A serine at the start of a helix, the point where acyl carrier proteins bear their phosphopantetheine arm, marks the binding site on this target, the Act minimal PKS acyl carrier protein from Streptomyces. The binder is a nanobody of 120 residues. Every structure and every gain or loss in binding described here is computed, and none has been checked by experiment.

The target's sequence is MAEFGQAELEEIMRQSMGEDEPVDLSAQDTRTFEELGYDSLAVLEVVNRIARTYEVQLPEEELAEVKTPIGLLAFVKERLRAAA

The nanobody starts as EVQLVESGGGLVQPGGSLRLSCAASGFTGIFIIWAWFRQAPGKEREFVAESALFMSTKYGASVVGRFTMSRDDSKNTVYLQMNSLRAEDTAVYYCAAAKPGARSRSDYYWGQGTLVTVSS

Computed backbone of the complex, before any changes:
Amino acid sequence: MAEFGQAELEEIMRQSMGEDEPVDLSAQDTRTFEELGYDSLAVLEVVNRIARTYEVQLPEEELAEVKTPIGLLAFVKERLRAAA
Amino acid sequence: EVQLVESGGGLVQPGGSLRLSCAASGFTGIFIIWAWFRQAPGKEREFVAESALFMSTKYGASVVGRFTMSRDDSKNTVYLQMNSLRAEDTAVYYCAAAKPGARSRSDYYWGQGTLVTVSS
């Protein structure tokens, strides 16, 4: 099973927006999903694709502090470690 | 089955305030997107407010500055605080939440609505 990382998140984000251009995040990118041009349905699709692809539960109350893709990356990686 | 149930509607004088609540049952997770809509008689349904994780709260132009949406994810409940109410705010107010796989508002759960009447 492929490990979830930044490259995988970037691909999911690209597909959610229907963009032809790659998503290019820096390792400490502080931009929010909103600043990157995502709307609520696109963000929902990102979360749903991660949950389906990696079979992980993403409790939204813990996600409430997450505003950025890099923050989401860290959150999902921790959930996957805890489920193992 | 998931159900959304609005409450808190009623009759109020112009300039008054009401607080609407919407509680979800039958769902074990948390909704990423909650929204409020309203529909006055003979009019199309109008966007009022949206709370989505990772996003700032959005408001319709007709209510911005007067209405405040909040959420309590531990209770699967959202609220709409309506201040400085006007006659044109009279409508049935609907709560909505996006299903996990939603791609459009046709994929939302919807409540039955609660009537708000602003009248002298």
């Amino acid at each position: 099973m492929a490990e979830f990382g930044q490259a995988e998140l970037e691909e999911i984000m690209r597909q959610s927006m229907g963009e032809d251009e790659p998503v290019d995040l820096s390792a400490q990118d502080t931009r929010t999903f909103e600043e990157l041009g995502y709307d609520s349905l696109a963000v929902l699709e990102v979360v749903n694709r991660i949950a389906r692809t990696y079979e992980v539960q993403l409790p939204e109350e813990e996600l409430a502090e997450v505003k950025t893709p890099i923050g989401l990356l860290a959150f999902v990686k921790e959930r996957l470690r805890a489920a193992a | 089955e998931v159900q959304l149930v609005e409450s808190g509607g009623g009759l109020v004088q112009p300039g008054g305030s009401l607080r609407l609540s919407c509680a979800a049952s039958g769902f074990t997770g948390i909704f990423i997107i909650w929204a409020w809509f309203r529909q006055a008689p003979g009019k199309e349904r109008e966007f009022v407010a949206e709370s989505a994780l990772f996003m700032s709260t959005k408001y319709g132009a007709s209510v911005v500055g007067r209405f405040t949406m909040s959420r309590d994810d531990s209770k699967n409940t959202v609220y709409l605080q309506m201040n400085s109410l006007r006659a044109e705010d009279t409508a049935v107010y609907y709560c909505a939440a996006a299903k996990p796989g939603a791609r459009s508002r046709s994929d939302y759960y919807w409540g039955q609505g609660t009537l708000v009447t602003v009248s002298s």

Positions are numbered sequentially along each chain, with no antibody numbering scheme. The serine is the target's S40, and the site around it mixes hydrophobic side chains with acidic ones. At the start, the binder's F54 in CDR2 nestles among the target's F33, V43, V47, L63 and V66. The binder's E50 hydrogen bonds to S40, while its S56 and K58 hold the target's E34. Each design makes one change to the incumbent, the best binder so far, which is initially the starting sequence.

Is binding to the target preserved in the I33L design? No, it is predicted to be reduced. The binder's I33, in CDR1, rests against the target's S40, L41 and L44. Leucine is the same size but branches one carbon farther from the backbone, which may spoil that fit. The model cannot place this design on the target with confidence, so its contacts are unknown. The starting sequence remains the incumbent.

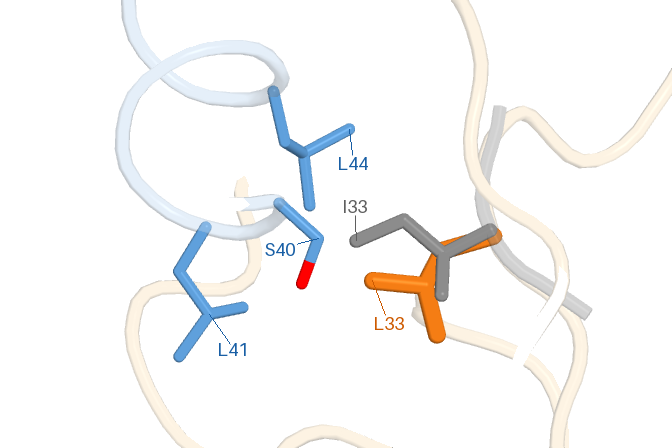
I33L is shown beside the target's S40, L41 and L44, with the old side chain in gray, the new one in orange and target residues in blue. Here and below, any dashes link polar atoms that lie close in one sampled model; the discussion ignores those that don't recur across predictions.

How does F31L compare with the incumbent? It probably matches it in the predictions. The binder's F31, also in CDR1, only grazes the target's E60, and leucine does the same. The ring seems to contribute little that a smaller hydrophobic side chain cannot. With nothing gained, F31 stays.

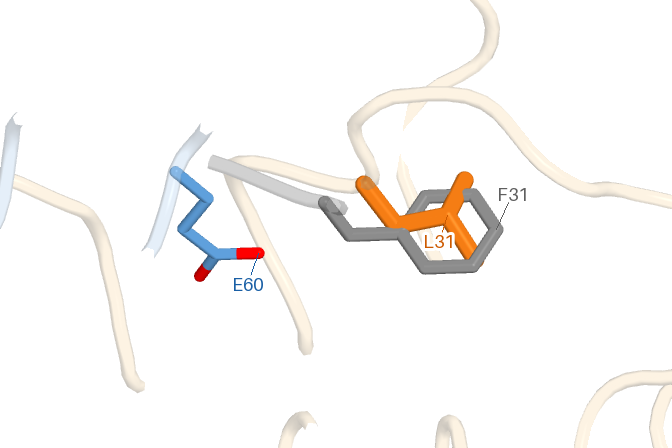
F31L is shown with the target's E60.

What happens to binding if we go with R103V? Predicted binding is roughly unchanged. The binder's R103, in CDR3, forms a salt bridge with the target's E45 but also lies near the target's R49, a like charge. Valine gives up both and just brushes the target's L41, while the binder's A52 comes to rest on S40. The lost attraction and the relieved repulsion may roughly cancel. The change is not kept.

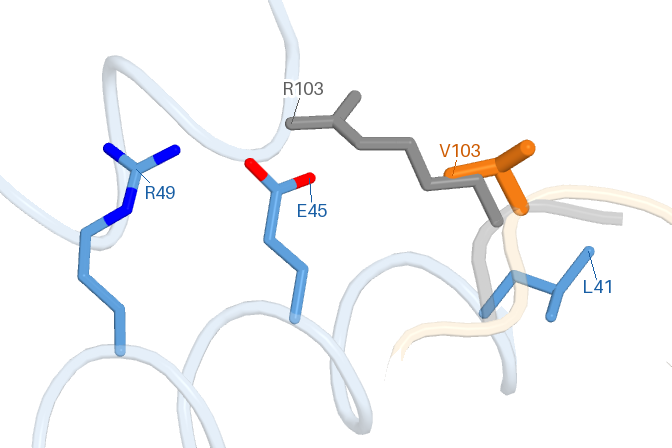
R103V is shown with the target's L41, E45 and R49.

Does the R103L design preserve binding? Yes, it is essentially preserved in the model. Like valine, leucine leaves the target's E45 and R49 behind and hardly reaches L41. Elsewhere, the binder's L53 meets the target's A64 and its D73 meets the target's E60. Two neutral replacements with the same outcome suggest that a salt bridge is worth little here with a like charge next door. The incumbent keeps R103.

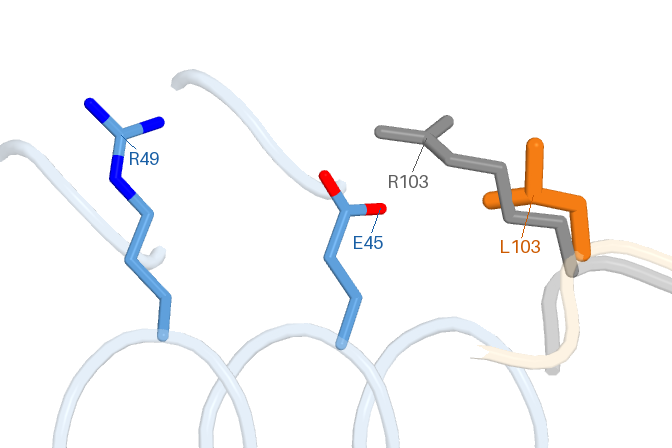
R103L is shown with the target's E45 and R49.

How does L53Y fare against the incumbent? It is predicted to outperform it. In CDR2, the binder's L53 leans on the target's E60 alone. Tyrosine keeps that contact and extends over L63 and A64, and the binder's M55 adds a contact with S40. A broad ring with a polar tip plausibly suits this stretch of helix, where hydrophobic side chains lie beside an acidic one. This design becomes the incumbent.

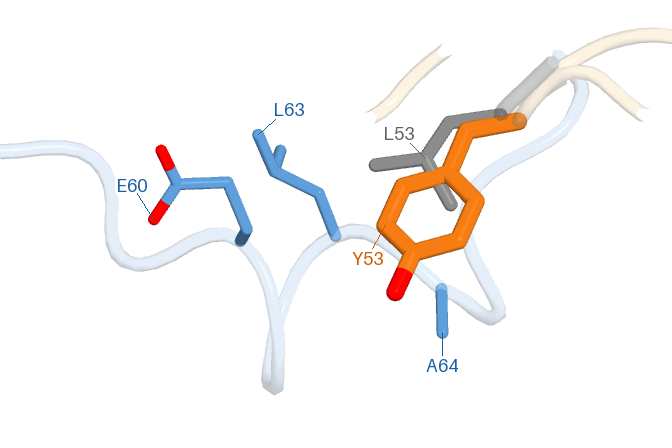
L53Y is shown with the target's E60, L63 and A64.

What happens if we make I33L with Y53 in place? Computed binding gets weaker. The binder's isoleucine covers the target's S40, L41 and L44, whereas leucine touches only S40. Losing the hydrophobic partners is the likely cost, and it shows that equal volume need not give equal packing. I33 stays.

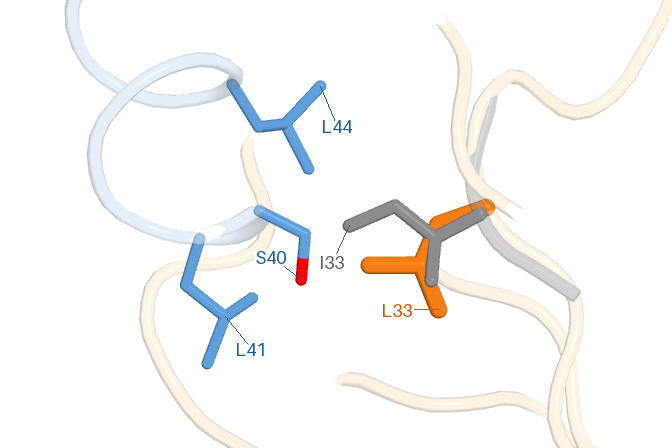
I33L in the Y53 background is shown with the target's S40, L41 and L44.

Is binding preserved in the G101L design? It is preserved and improved, according to the prediction. The binder's G101, in CDR3, has no side chain and scarcely reaches the target's N48. Leucine settles against that asparagine, as a nonpolar side chain can against the flat face of an amide. Filling this space may account for the gain, and replacing glycine may also steady the loop. G101L joins the incumbent.

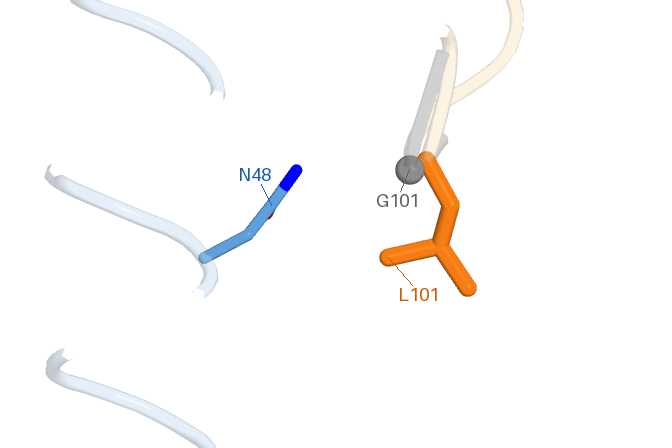
G101L is shown with the target's N48.

How does I30R measure up to the incumbent? It probably outperforms it, the model says. The binder's I30, in CDR1, lies against the target's E60 and E61, while arginine lies against E61 only. No salt bridge appears, so the contacts alone do not explain the gain. A positive side chain may simply be more at home than a hydrophobic one beside these glutamates. The change is carried forward.

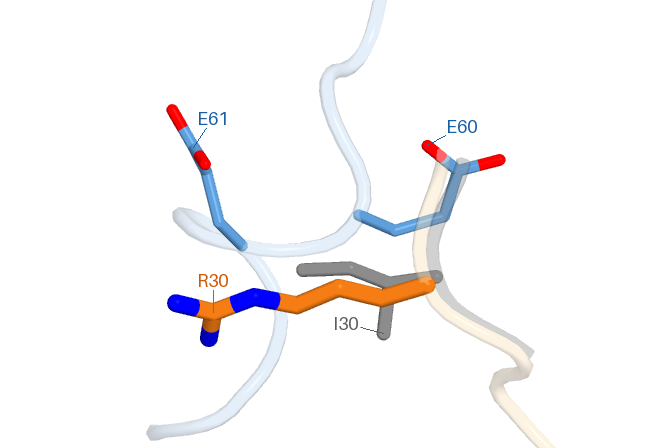
I30R is shown with the target's E60 and E61.

What does G29R do to binding? Predicted binding improves. The binder's G29 makes no lasting contact with the target, but arginine stretches from CDR1 to lie along the target's E60 and form a salt bridge with it. Both the packing and the charge pairing are likely to help. Meanwhile the binder's R103 trades one like-charged neighbor on the target, R52, for another, R49. This design is the new incumbent.

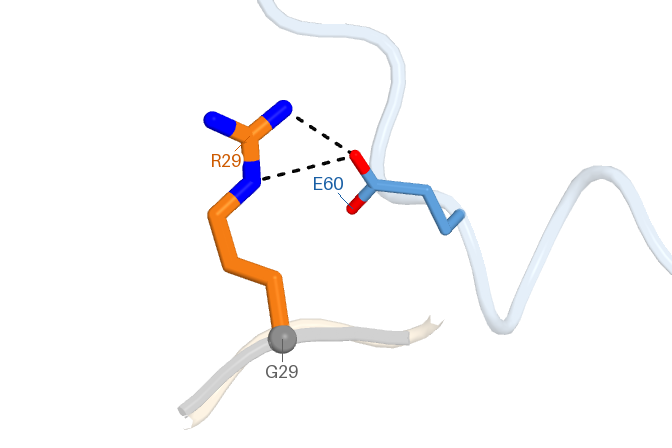
G29R is shown with the target's E60.

Is binding preserved with R29H? No, it is expected to be reduced. Histidine is shorter than arginine and mostly uncharged at neutral pH, and it only skims the target's E60, with no salt bridge. The binder's R103 also moves away from the target's E45 and R49. Together with the glycine result, this suggests that position 29 benefits from both reach and positive charge. R29 is retained.

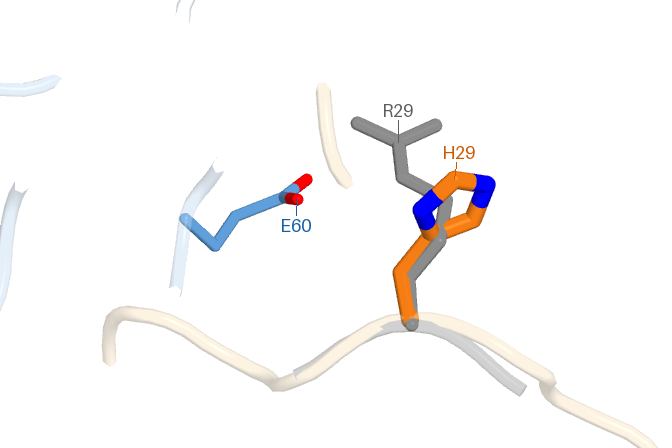
R29H is shown with the target's E60.

How does Y53R compare with the incumbent? It is predicted to underperform it by a wide margin. Arginine keeps tyrosine's contacts with the target's E60 and A64 and adds a salt bridge to E60, but it no longer covers L63. The binder's R29 also loses its packing against E60, and its R30 loses E61. Another arginine may crowd those already serving this acidic patch, while giving up the surface that the ring provides. Y53 stays.

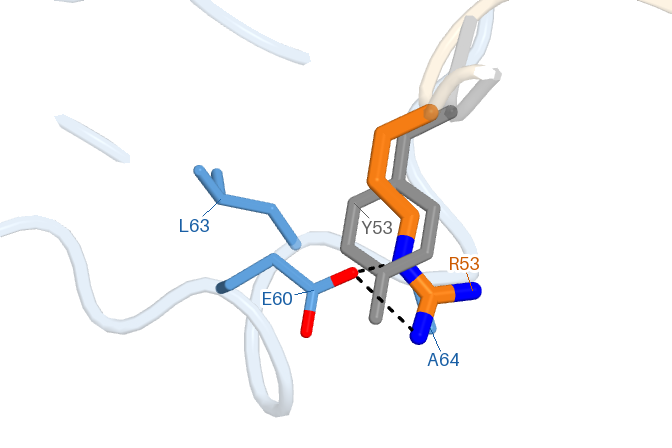
Y53R is shown with the target's E60, L63 and A64.

What happens if we go with A98M? Binding gets much weaker in the model. The binder's A98, in CDR3, is only just in touch with the target's L44, and methionine manages no more than glancing contact with L41 and L44. The binder's I33 comes off L41 and its L101 comes off N48, although its R105 now touches L41 and forms a salt bridge with the target's D39. The extra bulk seems to disturb neighboring packing without supplying much of its own. The incumbent keeps A98.

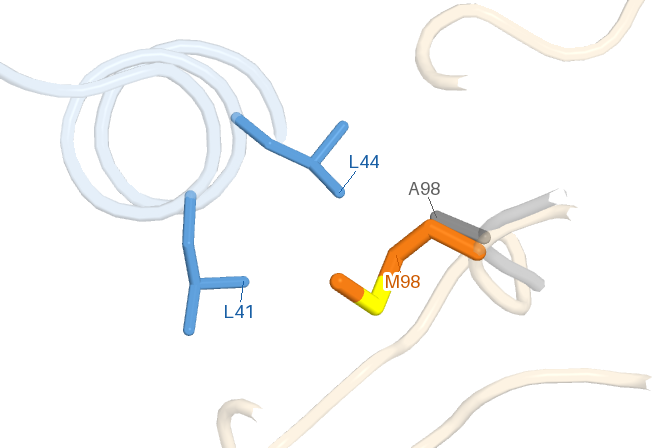
A98M is shown with the target's L41 and L44.

Is binding preserved when I33L is made alongside R29, R30, Y53 and L101? No, the predicted reduction is large. Leucine again keeps the target's S40 but loses L41 and L44. The binder's R103 also gives up its salt bridge with E45 and shifts from the target's R49 toward R52. The gains elsewhere apparently cannot make up for isoleucine's fit, and the change is dropped.

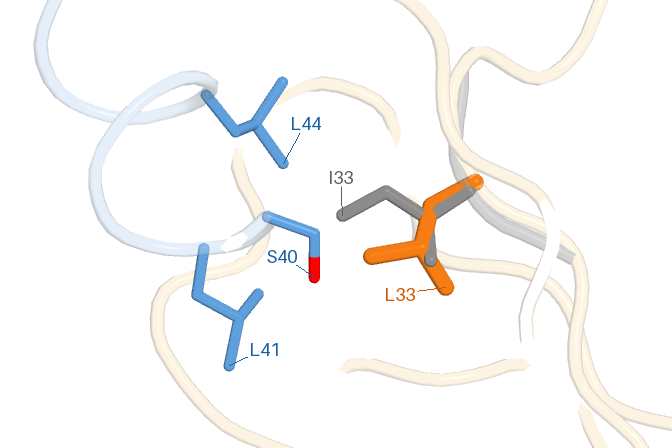
I33L in the background of R29, R30, Y53 and L101 is shown with the target's S40, L41 and L44.

How does Y53F stand against the incumbent? It probably underperforms it in the predictions. Phenylalanine lacks only tyrosine's hydroxyl and touches the same target residues, E60, L63 and A64. Farther off, the binder's R103 leaves E45 and R49. The local contacts do not explain the loss, since no hydrogen bond is seen for the hydroxyl, though a polar tip may sit more comfortably near E60. Tyrosine is kept.

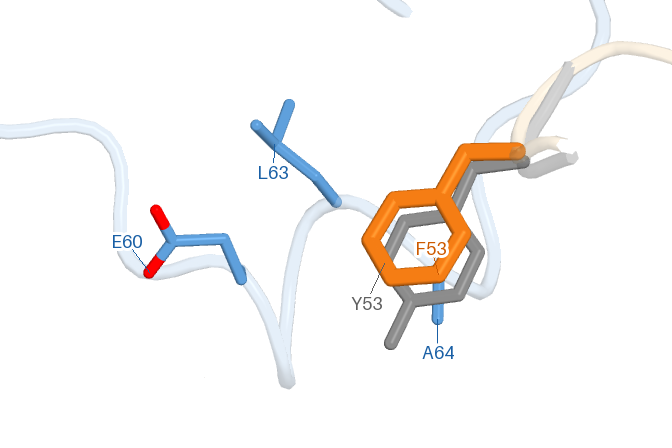
Y53F is shown with the target's E60, L63 and A64.

What happens to binding with Y108K? It is predicted to get much weaker. The binder's Y108, in CDR3, has only slight contact with the target's L41, and lysine has no steady contact at all. The binder's R105 gains a salt bridge with the target's D39. These small shifts do not account for so large a loss, and the ring may instead help support the shape of CDR3. Y108 remains.

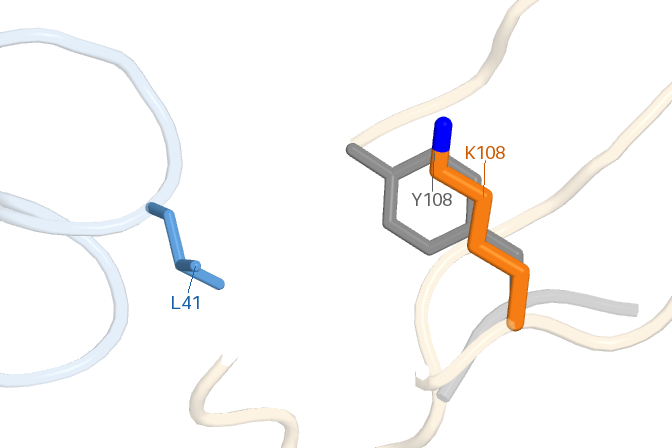
Y108K is shown with the target's L41.

Does the Y53I design preserve binding? No, computed binding is greatly reduced. Isoleucine still touches the target's L63 and A64 and gains a backbone hydrogen bond to K67, but it loses E60. The binder's F54 also slips off the target's F33, and its R103 leaves E45 and R49. A short, branched side chain seems unable to span the surface that tyrosine covers, and it may displace F54 next door. The incumbent stands.

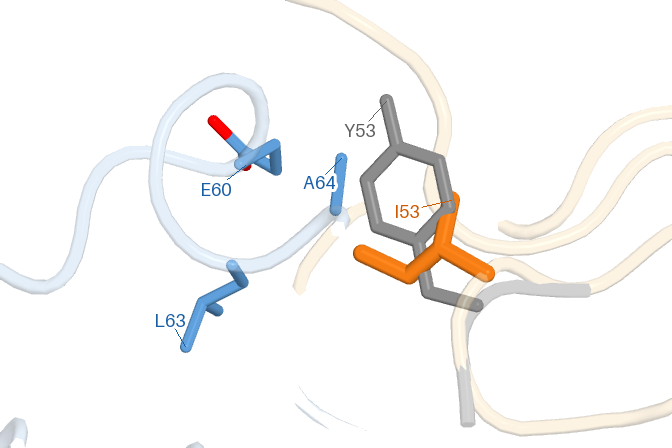
Y53I is shown with the target's E60, L63 and A64.

The best design overall carries G29R/I30R/L53Y/G101L. It is predicted to bind far better than the starting nanobody, and its interface is modelled with confidence.

Its sequence is EVQLVESGGGLVQPGGSLRLSCAASGFTRRFIIWAWFRQAPGKEREFVAESAYFMSTKYGASVVGRFTMSRDDSKNTVYLQMNSLRAEDTAVYYCAAAKPLARSRSDYYWGQGTLVTVSS

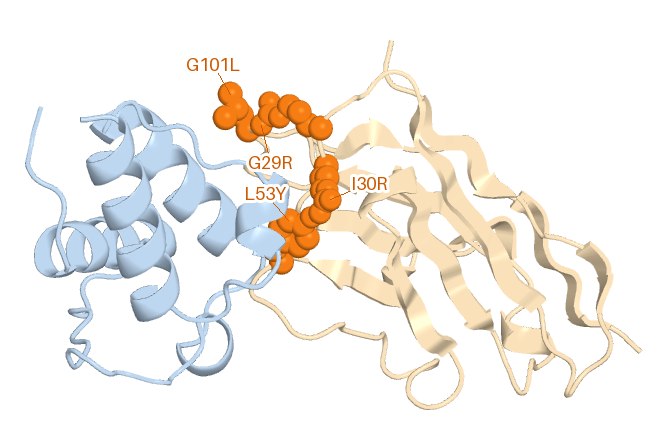
The whole final complex is shown with the target in pale blue, the binder in pale orange and the side chains that differ from the start as orange spheres.

What, then, does this target want from a binder? The predictions favor close hydrophobic packing with charged and polar partners around it. The binder's I33 covers the target's S40, L41 and L44, and its F54 sits among F33, V43, V47, L63 and V66. The binder's E50 bonds to S40, and its M55, S56 and K58 gather around E34. Of these, only I33 is varied, so the case for the others rests on their modelled contacts. Tyrosine is the best side chain tried at binder position 53, spanning the target's E60, L63 and A64. Arginines at 29 and 30 suit the target's E60 and E61, and leucine at 101 suits N48. Positions 31 and 103 tolerate the hydrophobic replacements tried.

The predictions disfavor leucine at 33, histidine at 29, methionine's bulk at 98, lysine in place of Y108, and leucine, phenylalanine, isoleucine or arginine at 53. They favor positive charge where it reaches the target's glutamates without disturbing the packing, since designs that gain a salt bridge while losing that packing fare much worse in the model.